# Nanobody design against bacterial gluconokinase

Target, bacterial gluconokinase: MGFLVMGVSGSGKTSLGVALAYKLGWEFLDADDFHPPENIGKMADGIPLDDSDRAPWLASLHDQLLTSLKADRHPVLACSALKESYRAQLLDKIDGIAVIYLKGSYDLILSRISAREGHYMKSDMLKSQFDILEEPQSAFEVDVSKSLDEMVESILQTYAV

Starting nanobody, numbered sequentially along its chain: QVQLVESGGGSVQAGGSLRLSCAASGQSVSRLNFGWFRQAPGKEREGVAALIGKVELTYYADSVKGRFTVSLDNAKNTVYLQMNSLKPEDTALYYCAATKGVIRILDDQEQLEYWGQGTQVTVSA

In silico complex, binder last:
């Protein structure tokens, strides 16, 4: 079994994914660590990725999930995974990964990013992420206003892990 | 290559405080996961506190909860262990350790890639 922790930038995917993996003794994977150098360069230059940029990245993540599960590990993957097609590719022919969706309003998440970063940074990027977000139909929704401990406990109770 | 240098050890009376420092080089502290470990004479090395650098989440052994605080300073590329309300049983050689990949720092110390040489803490009654 494993988890895909998804949501927009600033929703707390990495914090929740780390805390969940730590509590369970499971493997933590950050999708941003799997970008090829070309994607890292584009993001550093403020150039949005397109689906041709994402394809090798999503394939690499999919291969990693399979490798982890075949080795009897329990991956917790933090990935924005904002479109249904991205989630479908990530989980293609994979059983036993539950989707956790960190849900919050644009205003709440923007206020959290602004407080952490110290000024207006990332508002345009956050808006673009909300614009492309396709909310998952079968995910367990976690309210970003809850504390980290509350979010972890709700996941543990829901999945009996 | 990542290197870790501990400092701040010394002697203190029970109830006192010390702050240990772990200066990292070769990698940003925000890309590493850290553990503080200690070994008293005749005892096995045990985990004390952990910090996940990317998200600054912290974890503590039960014996130090509420007394010890781990933190980081990105500008100085340094991790700290603030030790308050020290007891004679806290006397030990303290090590900083780090890894790029291991999350369960305190439980998986054999998998940690980088270790400092240790700094002595002595707490007298």
């Amino acid at each position: 079994m494993g988890f895909l922790v998804m949501g927009v930038s600033g929703s707390g995917k990495t914090s929740l994914g780390v805390a969940l993996a730590y509590k369970l003794g499971w493997e933590f994977l950050d999708a941003d660590d799997f970008h090829p150098p070309e994607n890292i360069g584009k993001m550093a230059d403020g150039i949005p990725l397109d689906d041709s940029d994402r394809a090798p990245w999503l394939a690499s993540l999919h291969d990693q999930l399979l490798t982890s599960l075949k080795a009897d590990r329990h991956p917790v993957l933090a990935c924005s995974a904002l479109k249904e097609s991205y989630r479908a590719q990530l989980l293609d022919k994979i059983d036993g990964i539950a989707v956790i969706y960190l849900k919050g309003s644009y205003d709440l998440i923007l206020s959290r990013i602004s407080a952490r970063e110290g000024h207006y940074m990332k508002s345009d990027m956050l808006k673009s992420q909300f614009d492309i977000l396709e909310e998952p139909q079968s995910a367990f929704e976690v309210d970003v206003s809850k504390s980290l401990d509350e979010m972890v406990e709700s996941i543990l109770q829901t999945y009996a892990v | 290559q990542v290197q870790l240098v501990e400092s701040g050890g010394g002697s203190v009376q029970a109830g006192g405080s010390l702050r240990l420092s772990c200066a990292a080089s070769g990698q940003s502290v925000s890309r590493l996961n850290f553990g503080w470990f200690r070994q008293a004479p005749g005892k096995e090395r045990e985990g004390v506190a952990a910090l996940i650098g990317k998200v600054e989440l912290t974890y503590y052994a039960d014996s130090v909860k509420g007394r010890f605080t781990v933190s980081l300073d990105n500008a100085k590329n340094t991790v700290y262990l603030q030790m308050n309300s020290l007891k004679p049983e806290d006397t030990a050689l303290y090590y900083c350790a780090a890894t790029k990949g291991v999350i369960r720092i305190l439980d998986d110390q054999e998998q940690l890639e980088y270790w400092g040489q240790g700094t002595q803490v002595t707490v007298s009654a």

All structures and binding effects described here are predicted by computer, not measured.

## CDR2 and the target helix

Q: The binder's Leu57, in CDR2, rests against target Ser15, Val18, Ala19 and Leu148. What does L57F do?

A: It scores level with the starting design, which remains the running best. Phe57 keeps Val18 and Ala19 but trades Ser15 and Leu148 for Tyr22, apparently an even exchange of packing.

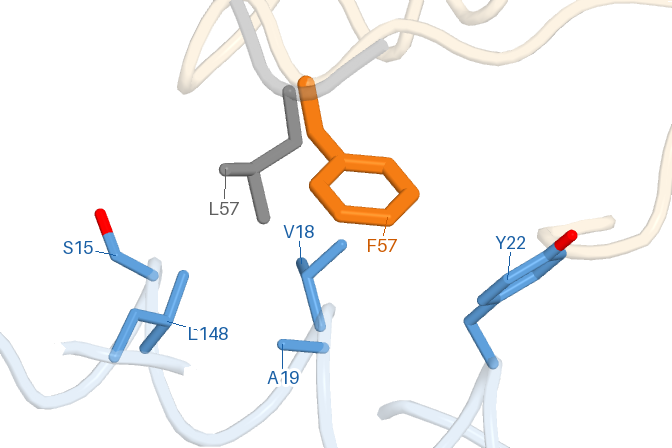
L57F beside target Ser15, Val18, Ala19, Tyr22 and Leu148, with the old side chain gray, the new one orange and the target blue. Throughout, dashed lines are the polar contacts of just the one model drawn; the text follows the consensus of the predictions, so the two can differ.

Q: Alongside Leu57, binder Ile52 touches target Val18, and binder Val55 touches Thr14 and Val18. How does I52W/V55S/L57N fare?

A: It scores far below the running best, with no reliable binding pose. Two polar groups and a bulky ring probably spoil the hydrophobic cover over Val18, though their effects cannot be separated.

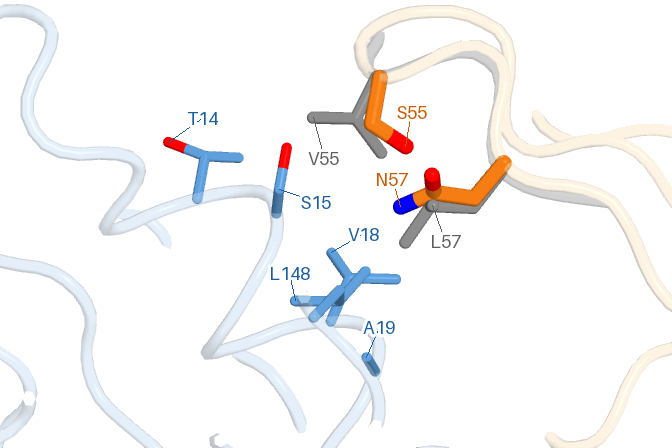
L57N and V55S, laid onto the earlier pose, near target Thr14, Ser15, Val18, Ala19 and Leu148.

## The CDR3 loop

Q: Binder Val102 has no stable contact with the target. What happens with V102I?

A: This design outperforms the start in silico and becomes the running best. Ile102 has no stable contact either, but its neighbor Ile103 now reaches target Ala21. The extra carbon may shift how the loop sits.

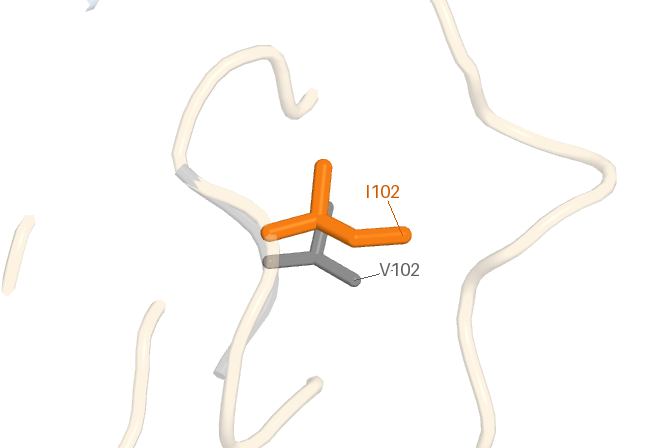
V102I, with no target residue close enough to draw.

Q: In CDR3, Leu106 grazes target Tyr22, while Thr99 and Leu112 have no lasting target contacts. What about T99S/L106M/L112A?

A: The design scores above the running best, and all three mutations carry forward. None holds the target directly, yet binder Ile102 now packs against Ala21 and Tyr22, and binder Arg104 hydrogen-bonds to the backbone of target Lys23. Binder Ile103 leaves Val18 and Ala21, and Val55 loses a contact with target Ser15. The loop seems to resettle, with no single mutation identifiable as the cause.

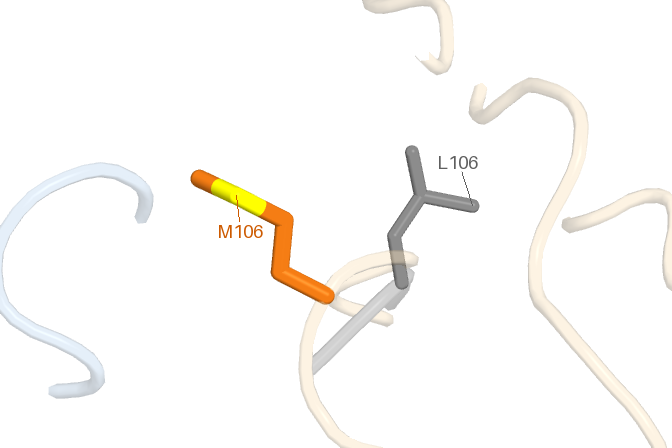
L106M, with the old binder laid onto the new pose and no target residue close enough to draw.

## Both loops around target Val18 and Tyr22

Q: Binder Leu57 lies against target Ser15, Val18 and Leu148, and binder Tyr59 against Tyr22. What follows from L57F/Y59N?

A: It underperforms badly in silico, and its pose is uncertain. Since L57F alone was neutral in the starting design, suspicion falls on Asn59, which offers no ring to pack against Tyr22.

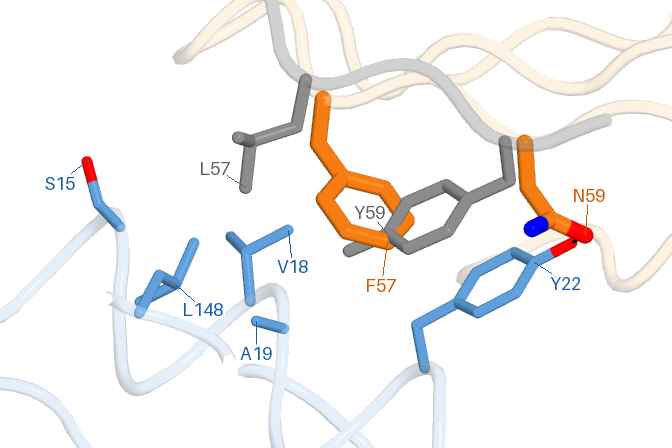
L57F and Y59N near target Ser15, Val18, Ala19, Tyr22 and Leu148.

Q: L57R/D107N/E110S changes the same leucine and two CDR3 acids that lack stable target contacts. How does it compare?

A: It scores far below the running best. Arg57 only skims the leucine's patch, and Asn107 brushes target Tyr22. Binder Ile102 loses its packing and Ile105 its backbone hydrogen bond to Tyr22. Binder Arg31 gains a salt bridge to target Asp33, and Lys54 packs on target Asp30, without compensating. A charge on a largely nonpolar patch is a plausible culprit.

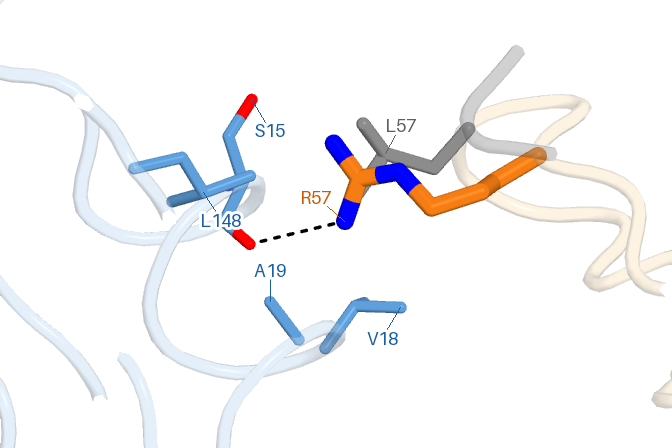
L57R beside target Ser15, Val18, Ala19 and Leu148.

Q: Binder Ile103 now only brushes target Tyr22, and Glu110 and Gln111 have no steady partners on the target. What does I103N/E110S/Q111A bring?

A: The design underperforms the running best in silico. Asn103 still brushes Tyr22, but CDR2 shifts. Its Ile52 gains Tyr22 and its Lys54 packs on target Phe28 and Asp30, while Lys54 loses its salt bridge to Asp33 and Leu57 leaves Ser15 and Val18. CDR3 may therefore influence how CDR2 lands.

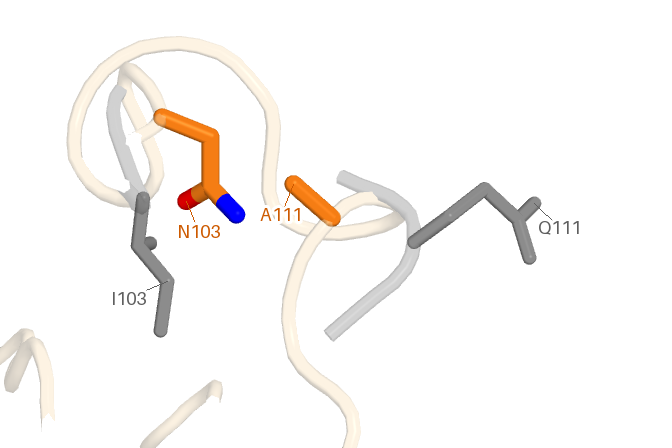
I103N and Q111A, with no target residue close enough to draw.

Q: Binder Arg104 hydrogen-bonds to the backbone of target Tyr22 and Lys23 and packs against Tyr22 and Gly25. Binder Ile52 and Tyr59 touch Val18 and Tyr22, respectively. How does I52L/Y59W/R104Q do?

A: It scores far lower, and no dependable pose emerges. Glutamine may be too short to replace arginine, but the reshaped CDR2 side chains could equally be responsible.

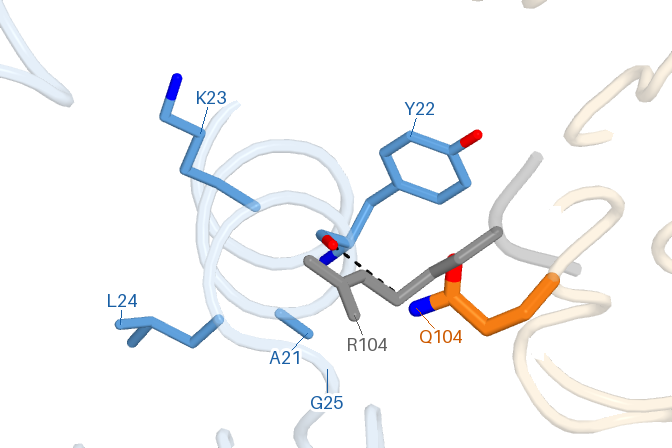
R104Q near target Ala21, Tyr22, Lys23, Leu24 and Gly25.

Q: What if those same three contact residues change through I52E/Y59W/R104K?

A: This design also falls far below the running best, without a trustworthy pose. Lysine keeps the charge but lacks arginine's flat, multiple-donor tip, and Glu52 would put an acid against hydrophobic Val18. Both designs share Trp59, so the cause stays open.

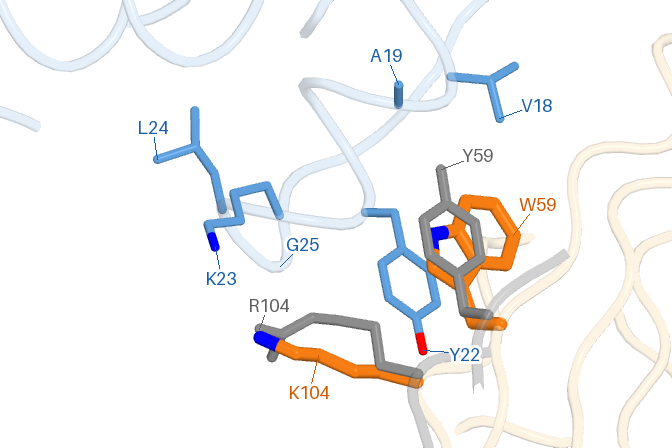
R104K and Y59W near target Val18, Ala19, Tyr22, Lys23 and Gly25.

Q: Binder Glu110 makes no steady contact with the target. Does E110G matter?

A: It scores about the same as the running best and is not kept. Gly110 has no steady contact either, suggesting this side chain contributes little.

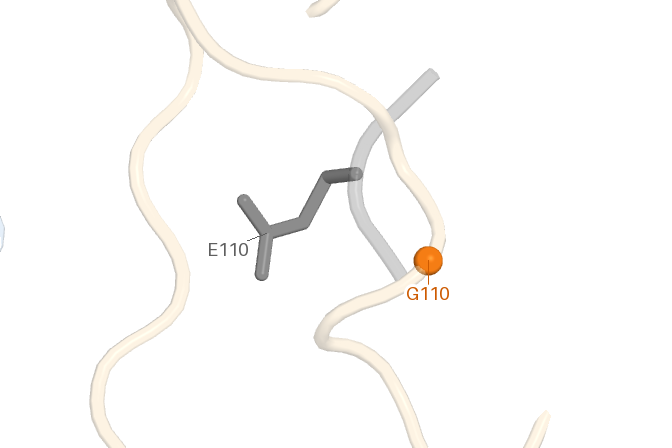
E110G, with no target residue close enough to draw.

Q: Binder Tyr59 packs against target Tyr22. What does Y59M do alone?

A: It underperforms by a wide margin in silico and yields no convincing pose. This isolates position 59. Hydrophobicity alone seems insufficient, and the size and shape of the tyrosine ring probably matter.

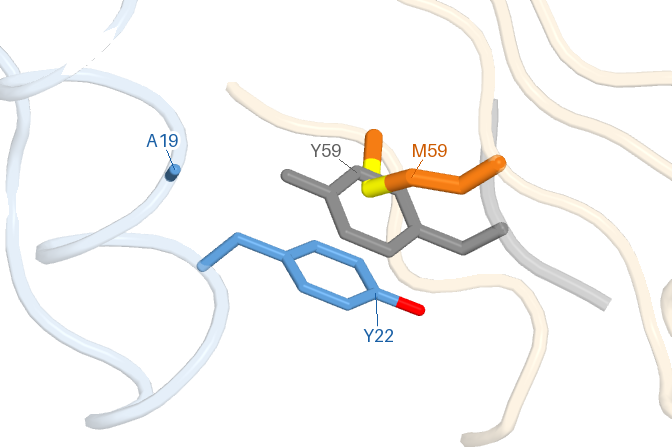
Y59M beside target Ala19 and Tyr22.

## The acidic patch and the helix end

Q: Binder Lys54 forms salt bridges with target Asp30 and Asp33, while Ile103 lightly touches Tyr22. What comes of K54M/I103Y?

A: The design scores far below the running best. Met54 packs against target Thr14 and Phe28, and Tyr103 still only grazes Tyr22. Binder Ile52 gains Tyr22, but Leu57 loses Ser15 and Val18, and Ile102 loses Ala21. Removing the charge pairing likely hurts, though Tyr103 may contribute.

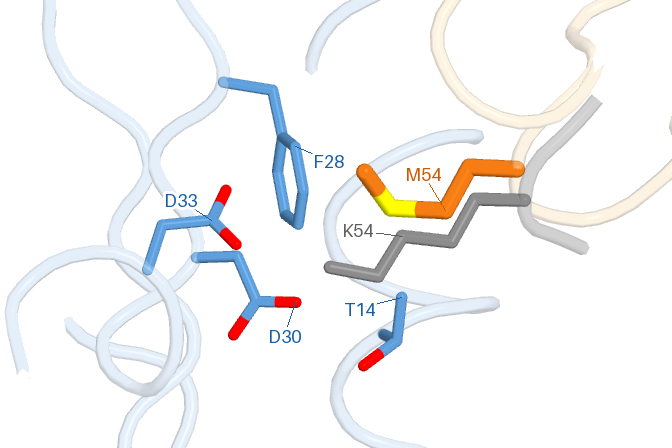
K54M near target Thr14, Phe28, Asp30 and Asp33.

Q: Binder Ile52 sits on target Val18, and Arg104 bonds to the backbone at the helix end. What is the effect of I52F/R104G?

A: In silico, it greatly underperforms. Phe52 reaches both Val18 and Tyr22, and binder Val55 gains Ser15. However, Gly104 retains only a slight touch of Tyr22, and binder Ile105 loses its hydrogen bond there. Arginine probably anchors the loop by donating hydrogen bonds to the carbonyls exposed where the helix ends.

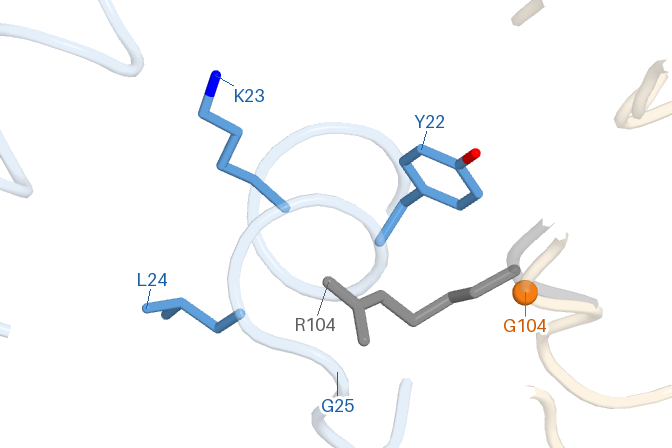
R104G near target Tyr22, Lys23, Leu24 and Gly25.

## The helix face and the loops around it

Q: Binder Leu57 covers target Ser15, Val18 and Leu148, next to Tyr59 on Tyr22. Where does L57Y/Y59E land?

A: It scores far below the running best. Tyr57 packs on Val18, Ala19 and Tyr22, much as Phe57 did. Glu59 touches Tyr22 and forms a salt bridge with target Lys23, while binder Ala50 and Lys54 gain packing on Tyr22 and Asp30, respectively. These additions apparently cannot replace the ring at 59.

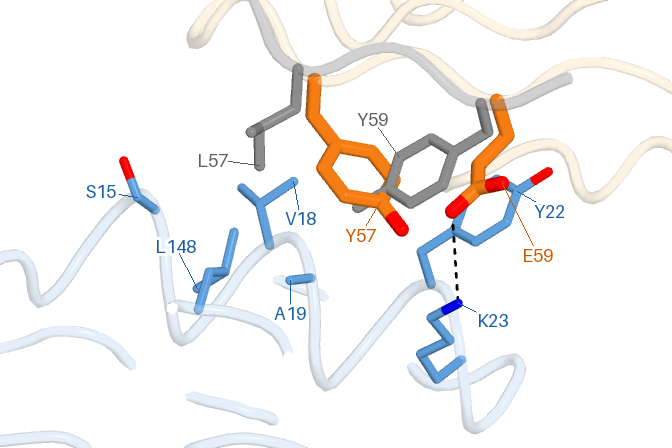
L57Y and Y59E near target Ser15, Val18, Ala19, Tyr22, Lys23 and Leu148.

Q: Binder Val55 contacts target Thr14 and Val18, and Tyr59 contacts Tyr22. How about V55T/Y59E?

A: The design underperforms heavily in silico, with no well-defined pose. Threonine resembles valine in shape but adds polarity. The loss of Tyr59 could explain the result by itself.

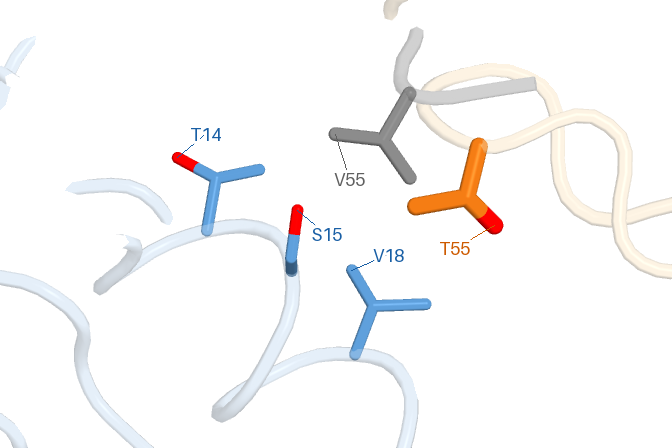
V55T beside target Thr14, Ser15 and Val18.

Q: Neither Met106 nor Gln109 in CDR3 has a stable target contact. What does M106G/Q109P do?

A: It scores above the running best and takes its place. Neither new residue holds the target, so contacts do not explain the gain. Glycine's freedom and proline's rigidity might suit the loop's bound shape.

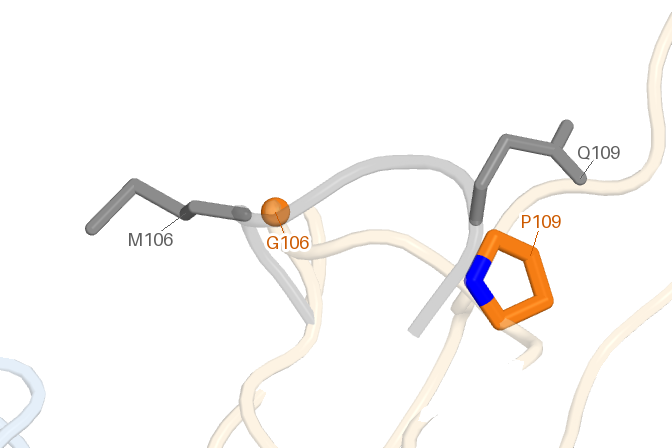
M106G and Q109P, with no target residue close enough to draw.

Q: Binder Ile52 packs on target Val18, Tyr59 packs on Tyr22, and Ile103 grazes Tyr22. How does I52F/Y59R/I103K perform?

A: It scores far below the new running best, and no reliable pose is found. Losing Tyr59 is again a likely cause, although the other mutations are not tested separately.

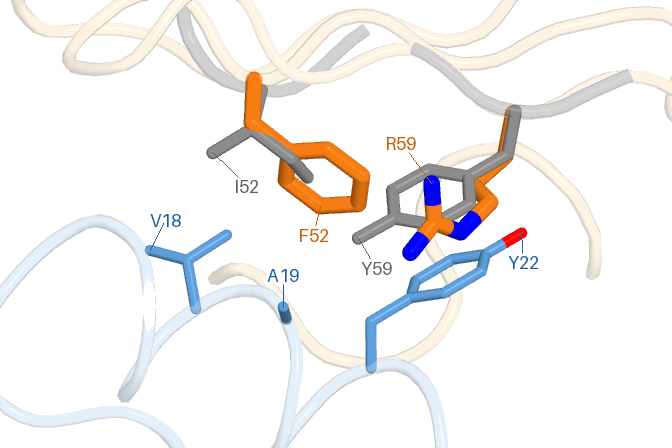
I52F and Y59R near target Val18, Ala19 and Tyr22.

## What the target wants

The overall best design carries T99S/V102I/L106G/Q109P/L112A, all in CDR3. It scores far above the start and has a confidently predicted interface.

Final nanobody: QVQLVESGGGSVQAGGSLRLSCAASGQSVSRLNFGWFRQAPGKEREGVAALIGKVELTYYADSVKGRFTVSLDNAKNTVYLQMNSLKPEDTALYYCAASKGIIRIGDDPEQAEYWGQGTQVTVSA

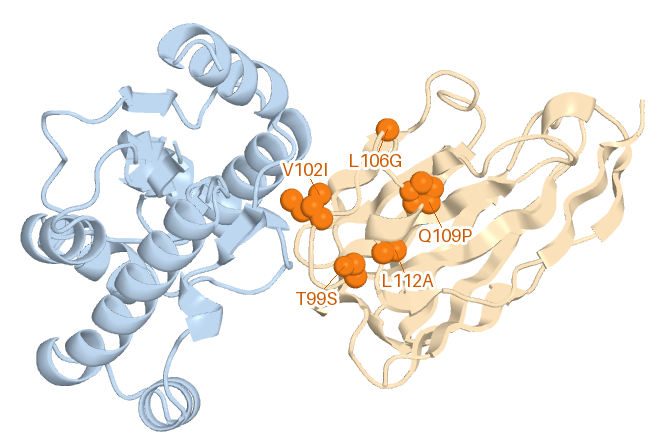
The final complex, target pale blue and binder pale orange, with side chains that differ from the start as orange spheres.

The predictions favor a hydrophobic CDR2 surface over target Val18, formed by binder Ile52, Val55 and Leu57, with phenylalanine tolerated at 57 in the starting design. They favor tyrosine at 59 against target Tyr22, since every design replacing it scores far lower. They also favor Lys54 paired with target Asp30 and Asp33, and Arg104 bonded to the backbone of target Tyr22 and Lys23, although those two positions are only changed alongside others.

In CDR3, the favored arrangement has Ile102 packed against target Ala21 and Tyr22, and the Ile105 backbone bonded to Tyr22. The predicted gains come from loop positions that initially have little or no target contact. The models argue against replacing Tyr59, putting polar or charged groups over Val18, or giving up Lys54 or Arg104, even when new contacts appear in exchange.